The target was a DUF2018 domain protein from Campylobacter, whose residues are given without a prefix: MISAYANTIMSIVKDEKSIKKDALFKRMNMKESEFNESLGFLHEHAFIRLEAISDGLFEAIIVHYEGN

The starting binder was an antibody Fv, its heavy (H:) and light (L:) chains each numbered sequentially: VH: EVQLVESGAEVKKPGASVKVSCKASGYTFISYLMHWVRQAPGQRLEWMGWIRPIIGDAKYSQKFQDRVTITRDTSASTAYMELSSLRSEDTAIYYCARESRAKKLLSSGRGGSYLDYWGQGTLVTVSS VL: QSALTQPASVSGSPGQSITISCTGTSSVIGRYSYVSWFQQHPGKAPKLMLYDNRKRASGVSSRFSGSKSGNTASLTISGLQAEDEADYYCSSQLRGRIVVFGGGTKLTVL

All structures and effects on binding were computed from modelled interfaces, not measured.

Carrying H:R52L, H:I54L and H:G109Q, the first mutant was predicted to bind far more weakly than the starting design. H:R52 had hydrogen-bonded to the target backbone at H45, A46 and E66, H:I54 had rested against F41, H45 and F47, and H:G109 had paired backbone to backbone with A52. The mutant could not be placed reliably, so its contacts were unknown. Leucine cannot supply arginine's side-chain hydrogen bonds, a plausible cost, although no swap was tested alone. The starting sequence remained the working design.

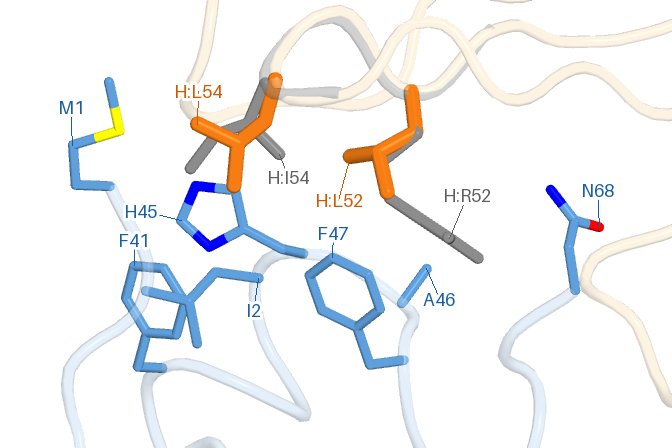
H:R52L and H:I54L, overlaid on the earlier pose near F41, H45, A46 and F47, with old side chains gray, new ones orange and target residues blue. Dashes in these pictures mark polar contacts in a single prediction; the text goes by what most predictions agree on, which may be fewer bonds.

In the mutant with H:S31L and H:D57A, the predicted interaction was greatly weakened. H:S31 had only grazed E44 and H45, whereas H:D57 had hydrogen-bonded to N68. No dependable binding mode emerged. Alanine lacks the carboxylate for that bond, and leucine may have been too bulky beside H45.

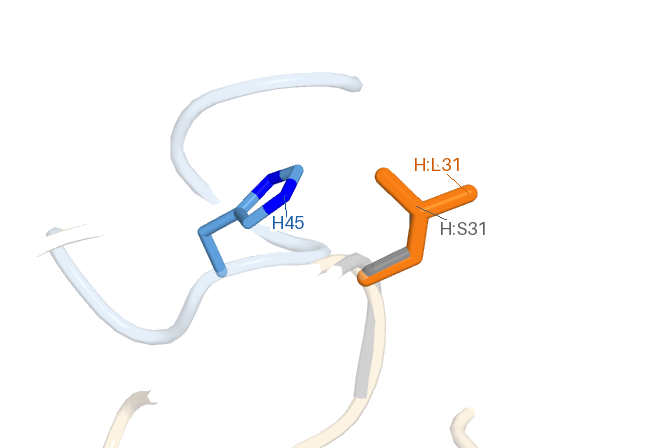
H:S31L, overlaid on the earlier pose beside target H45.

For predicted binding, the combination of H:L106F, H:R110S and L:Y32F was harmful. H:L106 had lain against L39, G40 and L50, but phenylalanine met I61 instead. Serine kept neither the salt bridge from H:R110 to E59 nor its contact with A52. L:Y32 had touched A52 and I53 and hydrogen-bonded to the S54 backbone, while L:F32, lacking the hydroxyl, only brushed E51. The backbone bond between H:G109 and A52 also disappeared, suggesting a general loosening around this target strand.

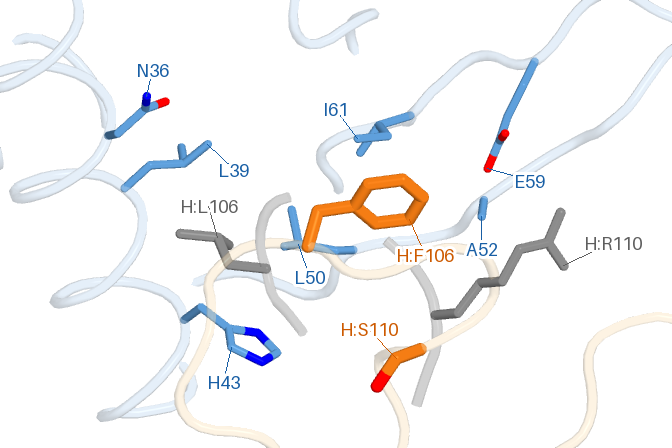
H:L106F and H:R110S with target L39, L50, A52, E59 and I61.

For the mutant with H:L33D and H:I54F, computed affinity fell far below that of the working design. H:L33, in CDR-H1, had contacted A46, and H:I54, in CDR-H2, had fitted against the rings of F41, H45 and F47. The new complex was too uncertain to interpret. Placing a carboxylate against a nonpolar methyl group could have been costly, as could crowding the aromatic patch with another ring.

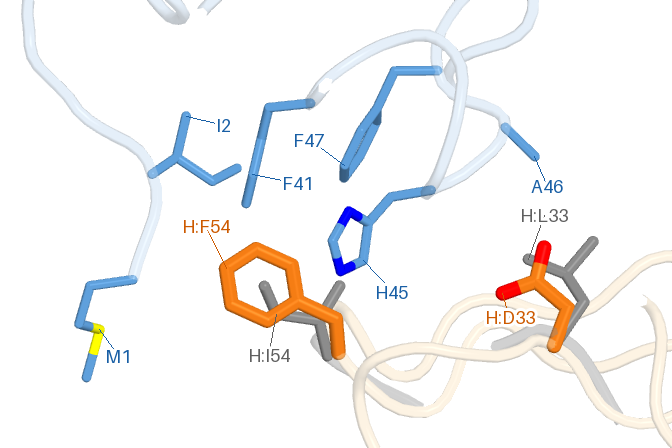
H:L33D and H:I54F, overlaid on the earlier pose near target F41, H45, A46 and F47.

The binder was next modified through H:L33H and L:Y32V, and its predicted affinity fell sharply. These swaps replaced the leucine against A46 with a polar ring and removed the tyrosine that had reached A52, I53 and the S54 backbone. Without a trustworthy model of the complex, either or both could have been responsible.

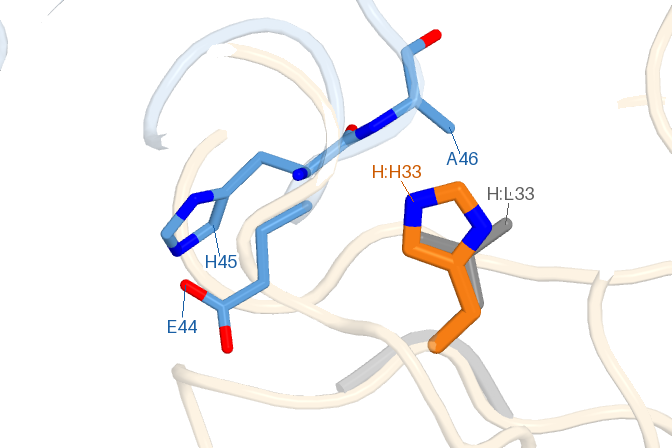
H:L33H, overlaid on the earlier pose near target E44, H45 and A46.

Carrying H:S107P and L:L94I, the binder improved in predicted binding, and this mutant became the working design. In CDR-H3, H:S107 had scarcely reached I61, whereas proline lay against N36, L39 and G40 and formed a backbone hydrogen bond to K21. Neighbouring H:L106 exchanged L39 and G40 for N36, and H:R52 lost its bond to the E66 backbone. Neither residue at L:94 made lasting contact. Proline restricts the backbone and may have seated the loop more favorably, though an indirect contribution from L:L94I could not be excluded.

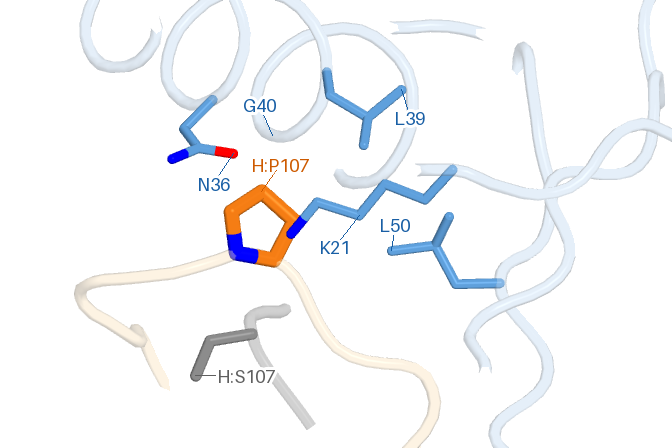
H:S107P with target K21, N36, L39 and G40.

In the mutant with H:E99A, H:G111I and L:G96K, the modelled interaction was weakened. Position H:99 had no stable contact before or after, H:I111 gained one with H43, and L:K96 kept glycine's backbone hydrogen bond to E66. Elsewhere, H:R101 formed a salt bridge with E44 and L:R95 met R49, but H:L33 lost H45, and H:L106 and H:P107 lost N36. These mixed changes did not clearly explain the decline.

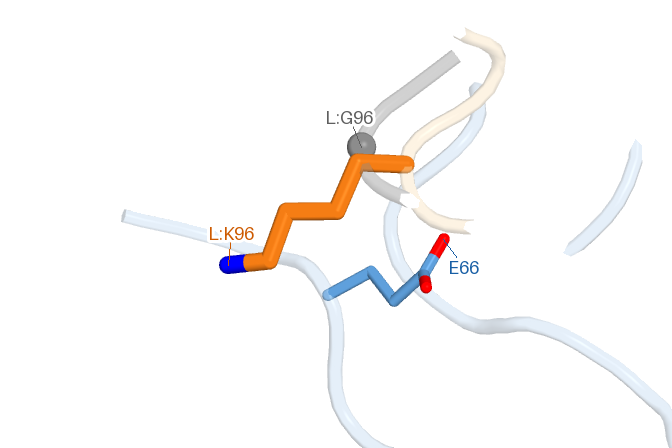
L:G96K beside target E66.

Together, H:S100T and H:R101V were detrimental to predicted binding. H:R101 had both lain against H43 and hydrogen-bonded to it; valine touched H43 and E44 without that bond. Neither serine nor threonine at H:100 engaged the target consistently. H:P107 lost G40, while L:R97 gained a bond to the I48 backbone. The lost hydrogen bond might have mattered, or adjacent beta-branched residues might have strained CDR-H3.

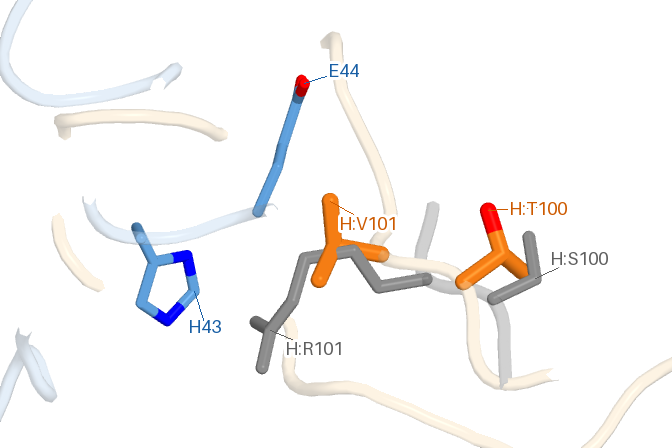
H:S100T and H:R101V with target H43 and E44.

For the mutant with H:R101V and L:G96K, predicted affinity rose, and both swaps entered the working design. Valine exchanged arginine's interactions with H43 for contact with E44, and L:K96 retained the backbone bond to E66. L:R95 gained R49, while H:L106 lost N36 and H:P107 lost L39 and G40. The contacts offered no clear reason for the gain. Each swap had previously appeared in a poorer mutant, which suggested that those declines arose from the accompanying swaps or from the particular combinations.

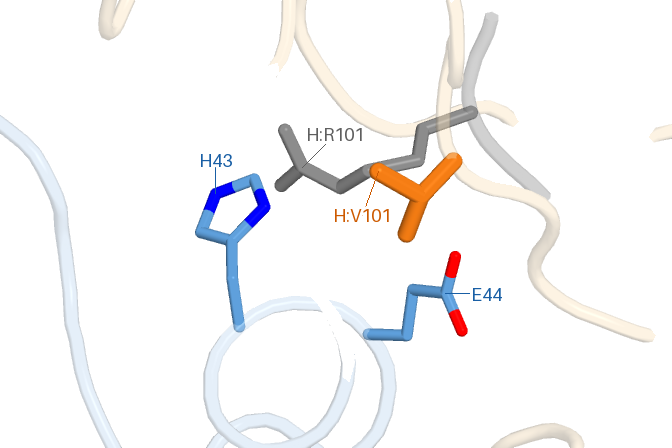
H:R101V with target H43 and E44.

The swaps H:S31D and H:G111I were then introduced, and computed affinity fell. Aspartate at H:31, like serine, stayed at the fringe near H45. H:G111 had only skimmed H43, whereas isoleucine reached L50. H:V101 gained H43, but the salt bridge between H:R110 and E59 was lost. Replacing a flexible glycine may have distorted the loop enough to outweigh the added nonpolar contact.

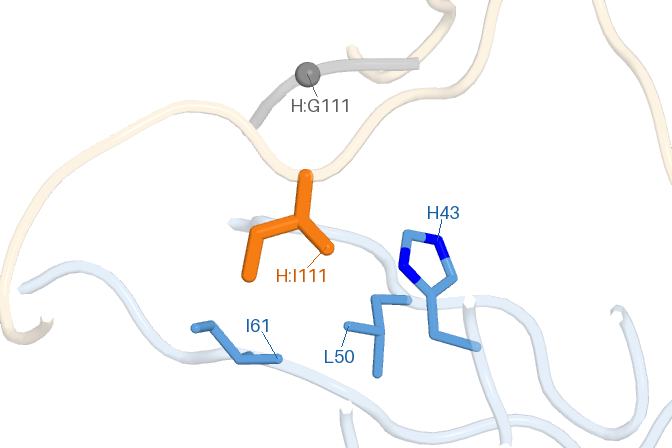
H:G111I with target H43, L50 and I61.

Carrying H:S31T, H:P107T and L:K96L, the binder was essentially unchanged in predicted binding, and the swaps were not retained. Position H:31 remained peripheral. H:P107 by now made only glancing contacts with K21, N36 and I61, and threonine was similarly loose. L:L96 kept the backbone bond to E66 and also leaned against that residue. New contacts from H:V101 to H43 and H:L105 to L50, and a backbone bond from H:L106 to K21, brought no net gain. Position L:96 appeared tolerant, probably because its hydrogen bond needs no particular side chain.

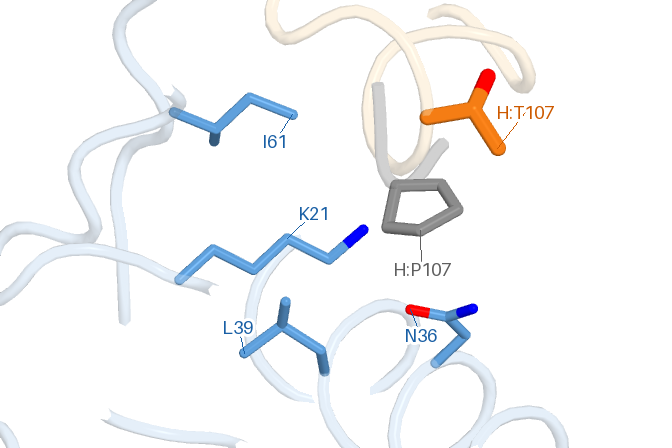
H:P107T with target K21, N36, L39 and I61.

In the mutant with H:G111I and L:Y32D, the predicted interaction was weakened. Unlike glycine, H:I111 pressed against H43 and L50 and made a backbone hydrogen bond to H43. In CDR-L1, aspartate gave up tyrosine's contact with A52 and formed a salt bridge with R49, but sat close to the like charge of E51. H:V101 again gained H43, and H:R110 again lost E59. Every mutant containing H:G111I had declined, which implicated that swap without isolating it.

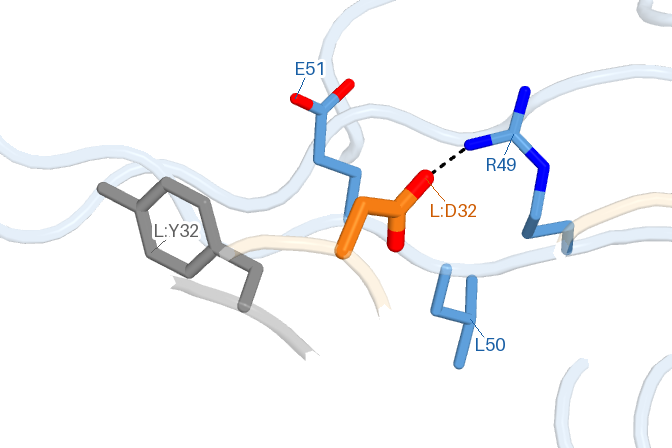
L:Y32D near target R49, L50 and E51, with the earlier binder overlaid on the new pose.

For modelled binding, H:L33Y with L:R95N was severely harmful. H:L33 had sat against H45 and A46, and L:R95 against R49. The mutant had no reliable placement on the target. Tyrosine may have been too large for the space that leucine filled, and asparagine too short to reach R49.

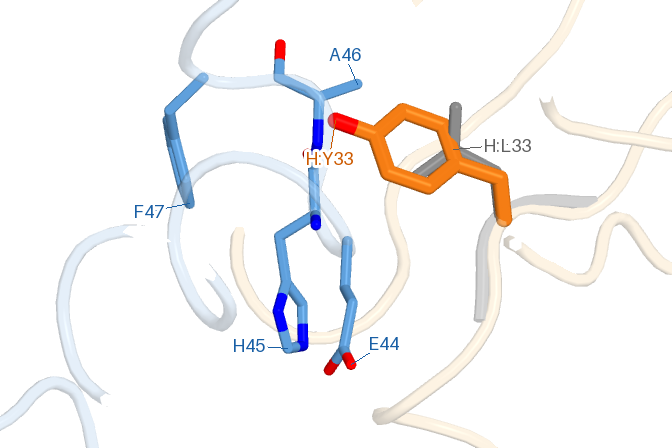
H:L33Y, overlaid on the earlier pose near target E44, H45, A46 and F47.

For the mutant with H:L33V and H:A58M, expected affinity dropped steeply. The former swap shortened the side chain facing H45 and A46, and the latter enlarged one that had hardly reached N68. The new contacts could not be established. Since valine is also aliphatic, the result suggested that leucine's length and shape mattered as well as its hydrophobicity, although the methionine could also have disturbed CDR-H2.

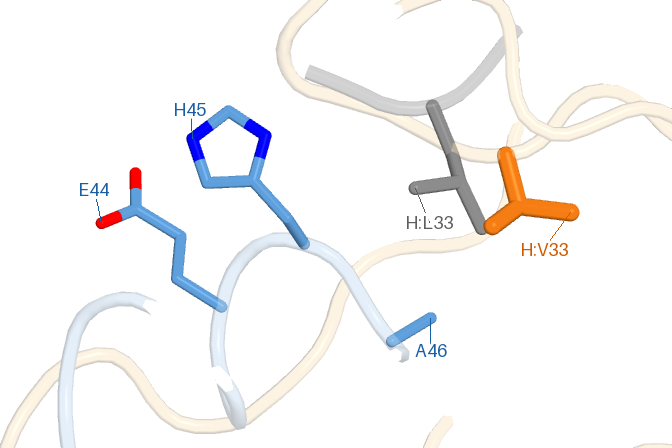
H:L33V with target E44, H45 and A46.

The binder was modified through H:Y32H, L:Y32D and L:K55R, and its predicted affinity rose, so all three were carried forward. Positions H:32 and L:55 made no persistent target contact before or after. At L:32, tyrosine's contact with A52 gave way to an aspartate that only brushed L50 and E51, this time without a salt bridge to R49. The contacts did not account for the improvement, which may have reflected indirect effects on the loops.

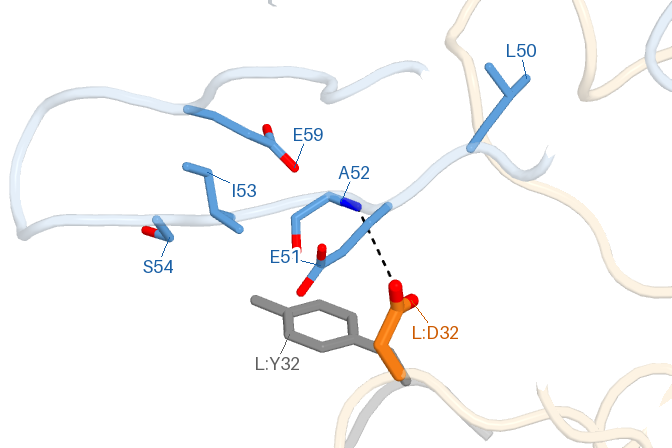
L:Y32D with target L50, E51, A52, I53 and S54.

Carrying H:L33N and H:G111R, the binder was greatly impaired in predicted binding relative to the working design. A polar amide replaced the leucine against H45 and A46, and a long, charged side chain replaced the glycine near H43. No credible bound arrangement was obtained, but the result agreed with the earlier losses involving both positions.

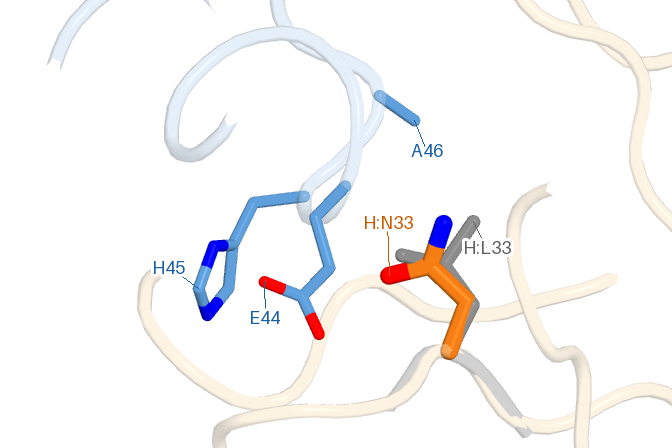
H:L33N, overlaid on the earlier pose near target E44, H45 and A46.

The best design overall combined H:Y32H, H:R101V, H:S107P, L:Y32D, L:K55R, L:L94I and L:G96K. Its interface was modelled with confidence, and it was predicted to bind far better than the starting design. Its sequence was: VH: EVQLVESGAEVKKPGASVKVSCKASGYTFISHLMHWVRQAPGQRLEWMGWIRPIIGDAKYSQKFQDRVTITRDTSASTAYMELSSLRSEDTAIYYCARESVAKKLLPSGRGGSYLDYWGQGTLVTVSS VL: QSALTQPASVSGSPGQSITISCTGTSSVIGRDSYVSWFQQHPGKAPKLMLYDNRRRASGVSSRFSGSKSGNTASLTISGLQAEDEADYYCSSQIRKRIVVFGGGTKLTVL

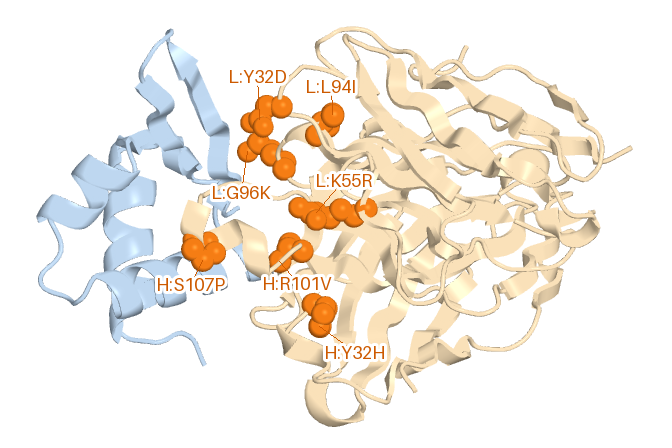
The final complex, with the target pale blue, the binder pale orange and side chains that differ from the start as orange spheres.

Overall, the predictions favored a binder centred on target residues H43 to F47. Aliphatic side chains covered this patch, with H:L33 against H45 and A46, H:I54 against F41, H45 and F47, and H:I55 against F47. Around them, H:R52 hydrogen-bonded to the backbone of H45 and A46, L:R97 to H43, H:D57 to N68, and the H:I30 backbone to H45. CDR-H3 added H:V101 against H43 and E44, a salt bridge from H:K103 to E44, and H:R110 against A52, although its bridge to E59 was absent from the final interface. L:R95 lay against R49, and the backbone bond from L:96 to E66 persisted with glycine, lysine or leucine.

Because swaps were always combined, preferences at single positions remained inferences. The most consistent was for leucine at H:33, since mutants with aspartate, histidine, tyrosine, valine or asparagine there were all predicted to bind far more weakly. The predictions also favored keeping glycine at H:111, even though isoleucine added contacts, and leaving the arginine, isoleucine and aspartate at H:52, H:54 and H:57 intact. Predicted gains came from combinations that spared these residues and altered their surroundings, including proline at H:107, valine at H:101 with lysine at L:96, and aspartate at L:32.